# Design review of a nanobody against a gamma-butyrobetaine hydroxylase-like domain

The target was the gamma-butyrobetaine hydroxylase-like N-terminal domain-containing protein from Ignavibacteria.

Target sequence: MLPITIKVKEGKFLFVEWDDKTTNAIKLKNLRHFCPCASCKSDREQYSKSYIPIFNDDQVTLSDIEVIGHYAVKIIWKDGHAAGIYEFGFLKQLSDKNQK

Starting nanobody (VHH), numbered sequentially along the chain: QVQLQESGGGLVQAGGSLRVSCAASGRTSSIAVVAWFRQAPGKEREFLAAMILGRLTYYGDSVRGRFTISRDYAKNSVDLQLDGLRPEDTAVYYCAARNGLLDIDDAERYDYWGQGTQVTVSS

This is the structural model for those sequences.
Amino acid sequence: MLPITIKVKEGKFLFVEWDDKTTNAIKLKNLRHFCPCASCKSDREQYSKSYIPIFNDDQVTLSDIEVIGHYAVKIIWKDGHAAGIYEFGFLKQLSDKNQK
Amino acid sequence: QVQLQESGGGLVQAGGSLRVSCAASGRTSSIAVVAWFRQAPGKEREFLAAMILGRLTYYGDSVRGRFTISRDYAKNSVDLQLDGLRPEDTAVYYCAARNGLLDIDDAERYDYWGQGTQVTVSS
């Protein structure tokens, strides 16, 4: 399952259309908050699960998204953070978190 | 460090067909998208179609159903078949390539461009 198109919509959502024609919308705040890099994981482990982070605009604005192999993307944020490797299945999980 | 070369342009009568090809050389292993754009005189570059990850296709709305993007494995090229050509399809056709996937229809996000190939459609 591979992404065909990836766009930012309403300045708030990453919209992904997959090759099976399904779509996901992921809140940019969740995409950033749940970055899977070691530093971001460590930061989350220090906080309550009910904690809602406050981000400045550059922390939740995308510069680009690069492919890693055929299984993941690296997300490059406007604030310079680019350490997260997001597997496609994880992106779908983050879309589910939007609904909660 | 990626070079793109278009070929296959020319003069054709309205209703005719052409095939344009984009060959890439250099450090191509990181290229995620190869796309075709065109630019008519006095107009901005217009997105036509993209080949994503060497196998997925995406088309601009204005050319859906008339143009077909494909990969030619023998030539190792990304081709655009132009069918049902009209005088308003007259433009320079450009191949472009990039590593990223965000907004693949936005010309400003492409890092590598060919020189272009002229397509002229006579009435």

All structures and binding effects described here were predicted by computation, and none was measured in a laboratory.

## L102I

Binder L102, in CDR3, lay against target I6, K7, L62 and D64, and its backbone hydrogen-bonded to D64. The predicted interaction with the target suffered badly when it became isoleucine.

The variant could not be placed reliably on the target, and the starting design remained the parent sequence. Isoleucine keeps leucine's size and hydrophobicity but branches closer to the backbone, so shape probably mattered at this site.

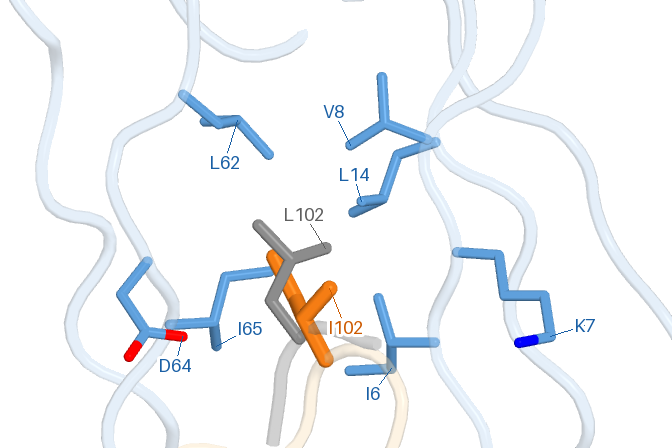
L102I, with the old side chain in gray, the new one in orange, and target residues including I6, K7, L62 and D64 in blue. Dashes in these pictures mark polar contacts in a single prediction; the discussion ignores those that don't recur across predictions.

## D105Y

Tyrosine replaced CDR3 residue D105, which formed a salt bridge with target K7. Predicted affinity after D105Y was greatly reduced.

No dependable binding mode emerged, and the substitution was dropped. A neutral ring cannot supply the charge that paired with the lysine, although its bulk may also have contributed.

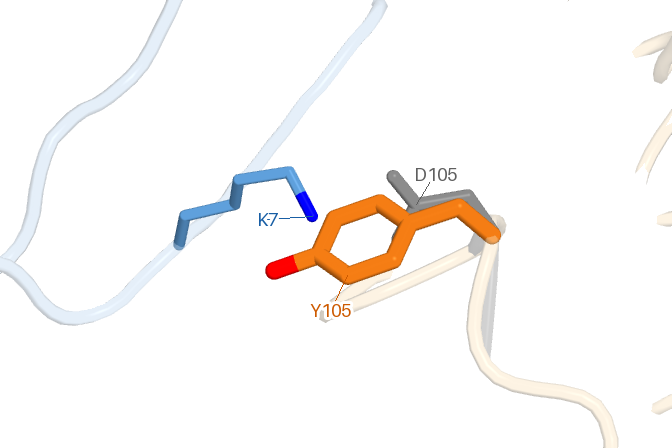
D105Y beside target K7, with the variant laid onto the parent's pose.

## G100Y

G100, in CDR3, only grazed target D64, I65 and E66. The binder bearing G100Y was predicted to stick to the target better than the parent sequence.

The tyrosine rested against those same residues and reached target I76, while binder I52 lost contact with target I4. The ring probably covered a stretch of strand surface that glycine had left open. G100Y was carried forward.

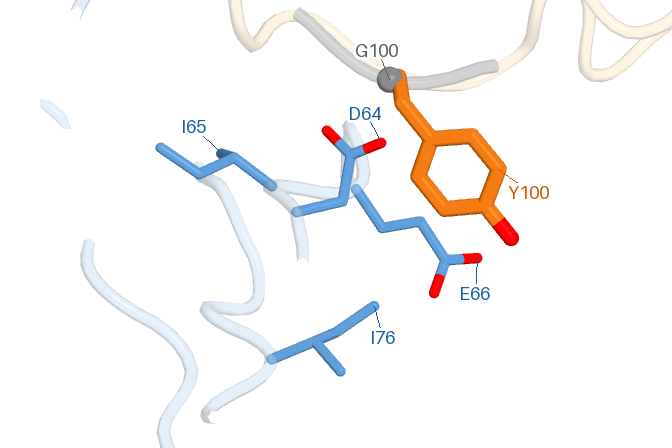
G100Y with target D64, I65, E66 and I76.

## A32M

A32, in CDR1, touched target V67 and was lengthened to methionine. Against the parent sequence, A32M was predicted to leave binding about the same.

Methionine still met V67. Binder N99 gained a backbone hydrogen bond with that target residue while binder L53 lost contact with it, so the changes may have offset each other. The substitution was not adopted.

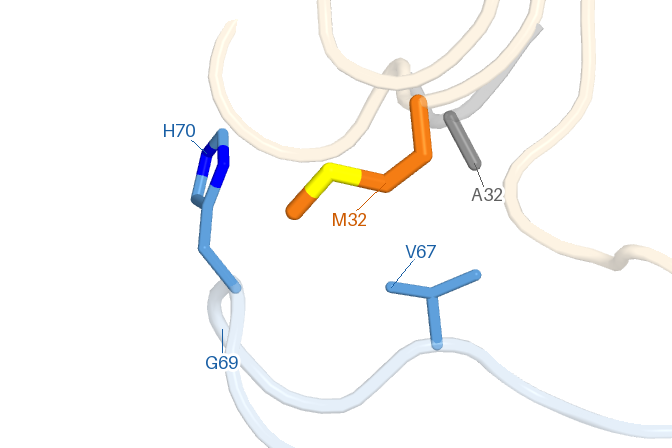
A32M near target V67, G69 and H70.

## R109L

Leucine replaced CDR3 residue R109, which hydrogen-bonded to the backbone of target S63 and formed a salt bridge with target D64. The modelled interaction between the target and this variant suffered severely.

The complex had no reliable arrangement, and arginine was retained. A leucine side chain offers neither a charge nor a hydrogen-bond donor, which plausibly explained the loss.

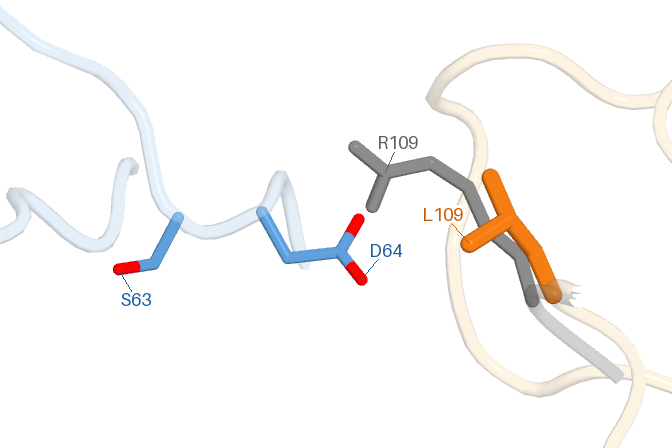
R109L beside target S63 and D64.

## Y58K

Y58, in CDR2, rested on target I4 and T5. Computed affinity after Y58K was essentially unchanged.

The lysine hydrogen-bonded to T5 in place of the ring's packing, and binder I52 regained contact with target I4. This looked like an even exchange, and the parent sequence stayed as it was.

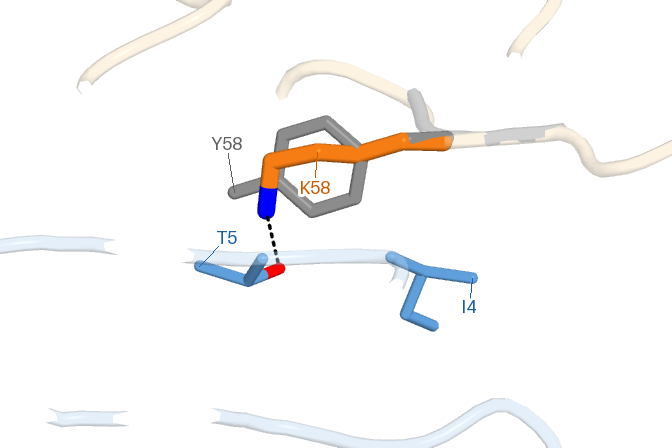
Y58K with target I4 and T5.

## L102K

This variant put lysine in place of binder L102, the CDR3 residue seated among target I6, K7, L62 and D64. The binder bearing L102K was predicted to hold the target far less well than the parent sequence.

No trustworthy pose was found, and leucine stayed. Any attraction to target D64 was probably outweighed by placing a charge against hydrophobic side chains and beside the target's own K7.

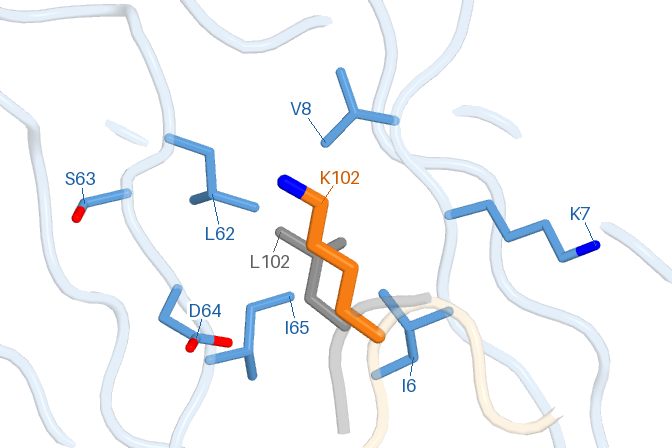
L102K among target residues including I6, K7, L62 and D64.

## G54E

G54, in CDR2, had no consistent contact with the target and was changed to glutamate. Against the parent sequence, G54E was predicted to make the nanobody a better binder.

The glutamate lay against H70 in a target loop, and binder N99 gained hydrogen bonding to the backbone of target V67. The benefit may have come from the new histidine contact, from better seating of CDR3, or from both. G54E joined G100Y in the parent sequence.

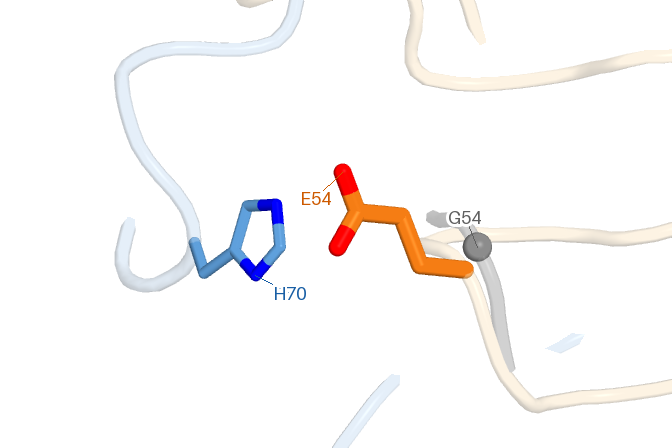
G54E beside target H70.

## T57E, Y100S, I104V and D106E

In CDR2, T57 brushed target I4. In CDR3, Y100 covered target D64, I65, E66 and I76, I104 grazed target I4 and T5, and D106 had no regular partner. With T57E, Y100S, I104V and D106E together, the predicted interaction suffered.

S100 hydrogen-bonded to the backbone of target I65, and V104 met target T5 through packing and a backbone hydrogen bond. E57 and E106 only skimmed target K21 and K7, respectively. Among other shifts, binder L101 lost its backbone bond with target I65. Removing the tyrosine ring was a plausible cause, but this variant could not separate the substitutions. The set was discarded.

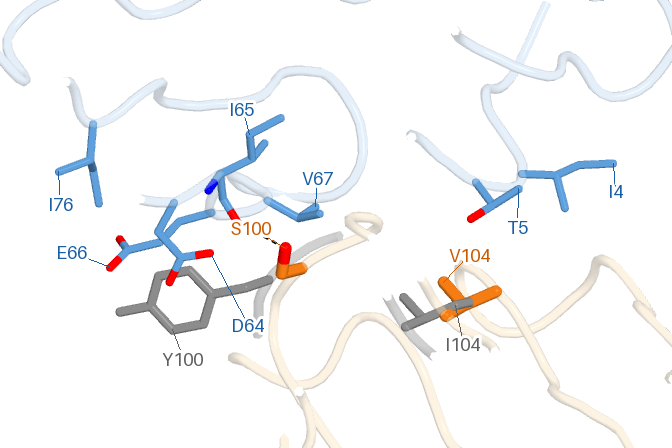
Y100S and I104V with target residues including I4, T5, D64, I65 and I76.

## A32M, T57E, Y58K and I104V

These substitutions spanned all three CDRs. Binder A32 touched target V67 and Y58 lay on target I4 and T5, while binder T57 and I104 made only glancing contact around I4. Predicted affinity after the combined change was improved.

M32 reached target H70 as well as V67, and K58 both lay against target I4 and hydrogen-bonded to T5. E57 still only brushed I4, and V104 had no lasting contact. Binder E54 gained a hydrogen bond to H70, and binder I52 returned to I4.

A32M and Y58K had each been neutral before G54E was present, so the gain may have depended on the combination or on that glutamate. No single substitution could be credited, and all four were carried forward.

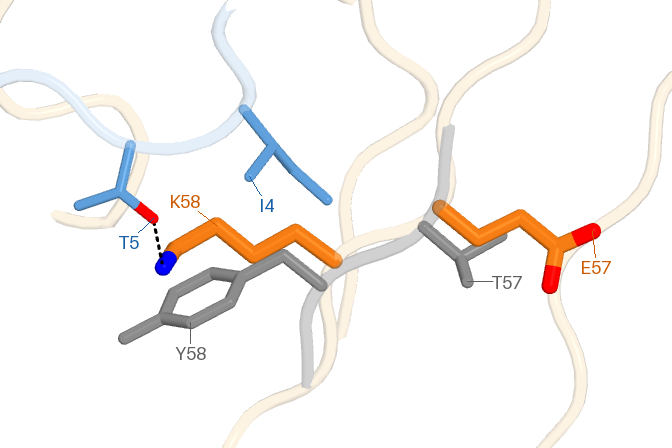
Y58K and T57E with target I4 and T5.

## Y100S

Serine alone now replaced binder Y100, whose ring lay across target D64, I65, E66 and I76. The binder bearing Y100S was expected to stick far worse than the parent sequence.

Serine hydrogen-bonded to D64 and the backbone of I65. In CDR2, L53 traded target V67 and F88 for H70, and E54 lost its hydrogen bond to that histidine. The new polar bonds apparently could not replace the ring's broad packing, consistent with tyrosine's earlier advantage over glycine. Y100 was kept.

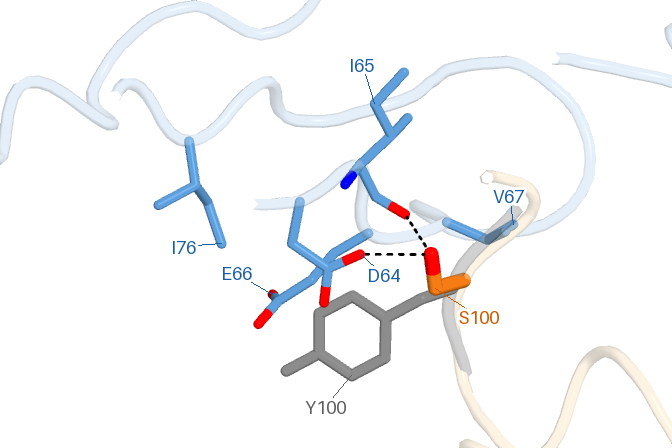
Y100S with target D64, I65, E66, V67 and I76.

## I52W, R55W, N99L and Y100K

In CDR2, I52 and R55 touched target I4 and L2, respectively. In CDR3, N99 hydrogen-bonded to the backbone of target V67, and Y100 covered the neighboring strand surface. Against the parent sequence, I52W, R55W, N99L and Y100K together were predicted to leave a much poorer binder.

Without a reliable pose, the new contacts could not be read. The tryptophans may have crowded the interface, or the loss of the asparagine amide or tyrosine ring may have weakened it. The cause remained unresolved, and none was adopted.

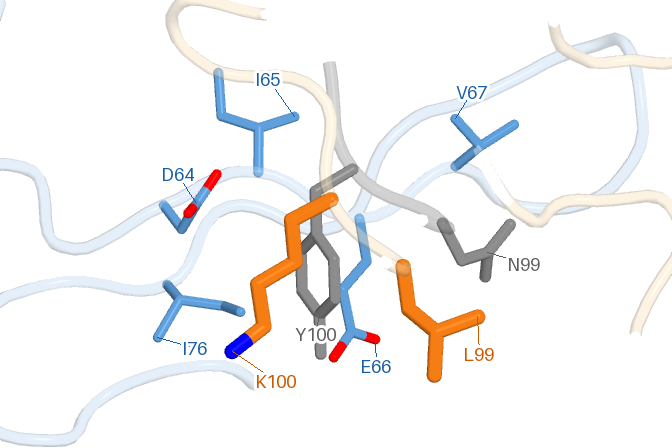
Y100K and N99L with target D64, I65, E66, V67 and I76.

## L53E, E54A, L56V and D103F

In CDR2, L53 contacted target L2, V67 and F88, E54 hydrogen-bonded to target H70, and L56 lay on target L2, I4 and D19. In CDR3, D103 paired with the backbone of target I6 and formed a salt bridge with K7. The computed interaction suffered heavily when L53E, E54A, L56V and D103F were combined.

The variant had no well-defined placement and was set aside. It put a charge at a hydrophobic patch, shortened a packing side chain and removed acidic partners of target H70 and K7. Any of these could have contributed.

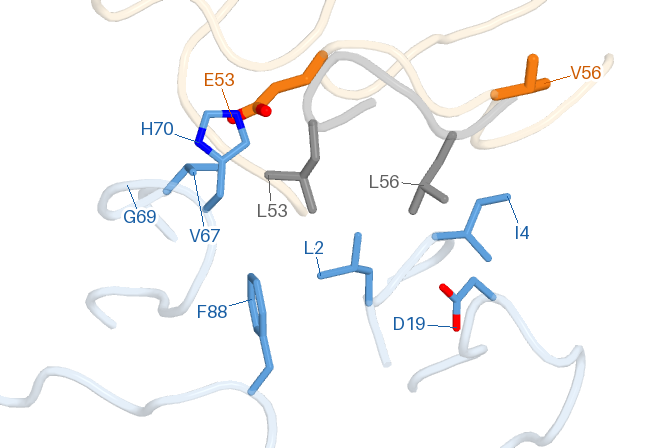
L53E and L56V laid onto the parent's pose, near target residues including L2, I4, D19, V67 and F88.

## R109Y

Binder R109, still engaging the backbone of target S63 and the carboxylate of D64, was changed to tyrosine. Modelled affinity after R109Y was sharply reduced.

No convincing complex resulted, and arginine stayed. Tyrosine is large and can donate a hydrogen bond, yet like leucine it did not stand in for arginine. That suggested a need for arginine's positive charge and reach.

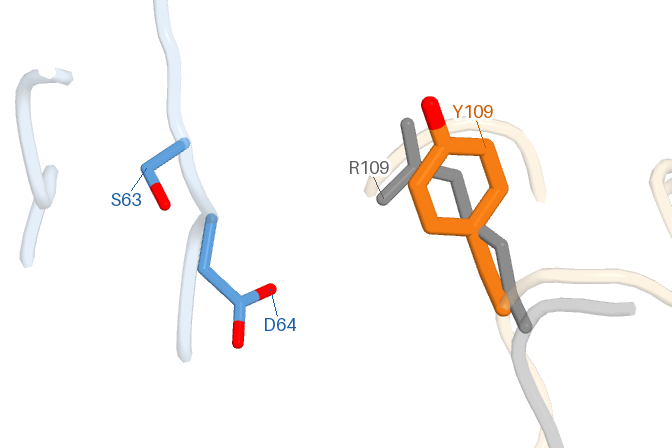
R109Y beside target S63 and D64.

## L102E

Glutamate replaced binder L102, which in this parent sequence contacted target I6, K7 and D64. The binder bearing L102E was predicted to grip the target much more weakly than its parent.

Its position on the target was uncertain, and it was not kept. Although target K7 offered an opposite charge, the carboxylate would probably have been partly buried against I6 and repelled by D64. With the isoleucine and lysine results, this pointed to a site that needed both leucine's hydrophobicity and its shape.

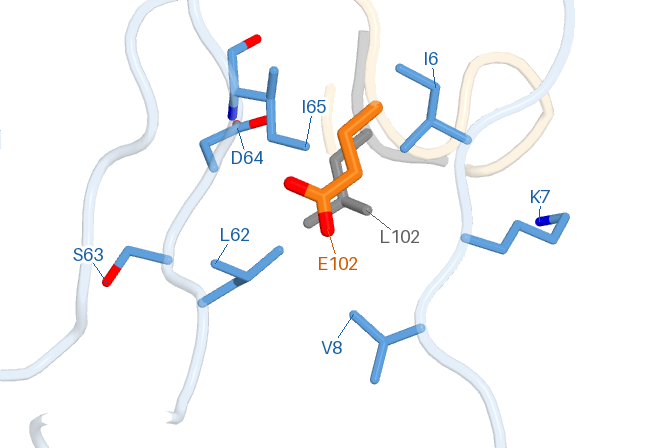
L102E laid onto the parent's pose, among target residues including I6, K7, L62 and D64.

## L101N

L101, in CDR3, sat against target I6 and V67 and made a backbone hydrogen bond with target I65. Against the parent sequence, L101N was predicted to leave the nanobody a poorer binder.

Asparagine kept the backbone bond and the V67 contact, and added a hydrogen bond to the V67 backbone, but no longer packed against I6. Binder M32 lost target V67 and H70, and binder L53 lost target F88. The added hydrogen bonding, including a backbone bond from binder L102 to target D64, seemingly did not repay the lost packing. Leucine was retained.

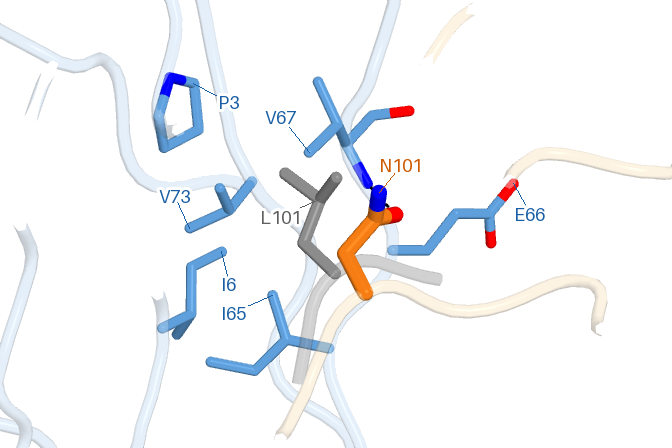
L101N with target P3, I6, I65, E66, V67 and V73.

## L53H

Histidine replaced CDR2 residue L53, which touched target L2, V67 and F88. The predicted interaction between the target and the L53H variant suffered greatly.

Histidine held on to L2 and V67 and hydrogen-bonded to the backbone of target P3, but lost F88. Binder M32 and E54 lost their interactions with target H70, and binder R55 came off target L2. The flat, more polar ring probably fitted this hydrophobic patch poorly and unsettled its neighbors. The substitution was rejected.

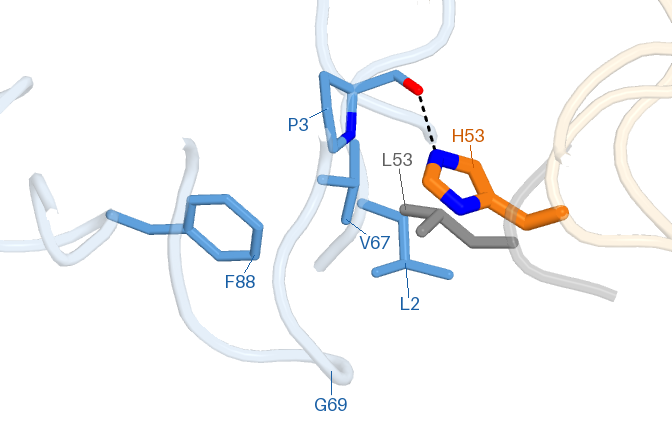
L53H with target L2, P3, V67, G69 and F88.

## The design with A32M, G54E, T57E, Y58K, G100Y and I104V

The best design overall carried these six substitutions. It was predicted to bind far better than the starting nanobody, and its interface was modelled with confidence.

Final sequence: QVQLQESGGGLVQAGGSLRVSCAASGRTSSIMVVAWFRQAPGKEREFLAAMILERLEKYGDSVRGRFTISRDYAKNSVDLQLDGLRPEDTAVYYCAARNYLLDVDDAERYDYWGQGTQVTVSS

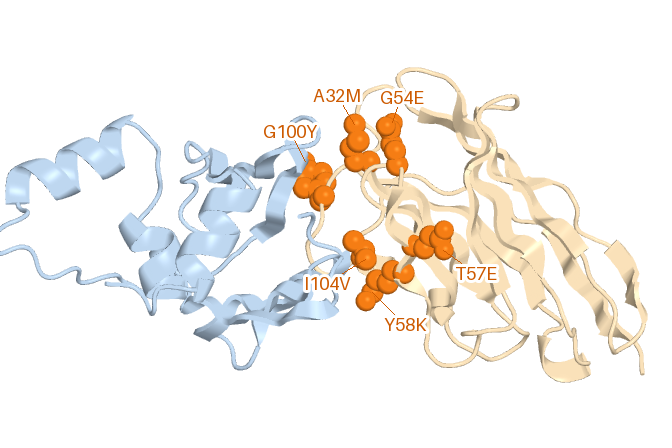
The whole final complex, with the target in pale blue, the binder in pale orange and the side chains that differ from the start as orange spheres.

## What the predictions favored

The predictions favored a CDR3 that hydrogen-bonded along the target's strands, with the backbones of binder N99, L101 and D103 meeting those of target V67, I65 and I6. On that framework they preferred tyrosine at binder position 100 to glycine or serine, probably for its broad packing, and hydrophobic leucines at 101 and 102. Position 102 did not tolerate even isoleucine.

Complementary charges flanked this core. Binder D103 and D105 paired with target K7, and binder R98 and R109 with target D64. Single substitutions supported keeping the acid at 105 and the arginine at 109, whereas D103 was changed only in a group and R98 was never varied.

In CDR2, the models favored leucine at 53 against target L2, V67 and F88, and glutamate at 54 beside target H70. Binder I52, R55 and L56 covered the surface around target L2 and I4. Methionine at 32 and lysine at 58 were favored only as part of a combination.

The predicted gains came from designs that added contact around the core while leaving its leucines and charge pairs in place. The changes to avoid were polar or charged replacements for binder L53, L101 or L102, neutral replacements for D105 or R109, and trading a well-packed side chain at 53, 100 or 101 for an extra hydrogen bond.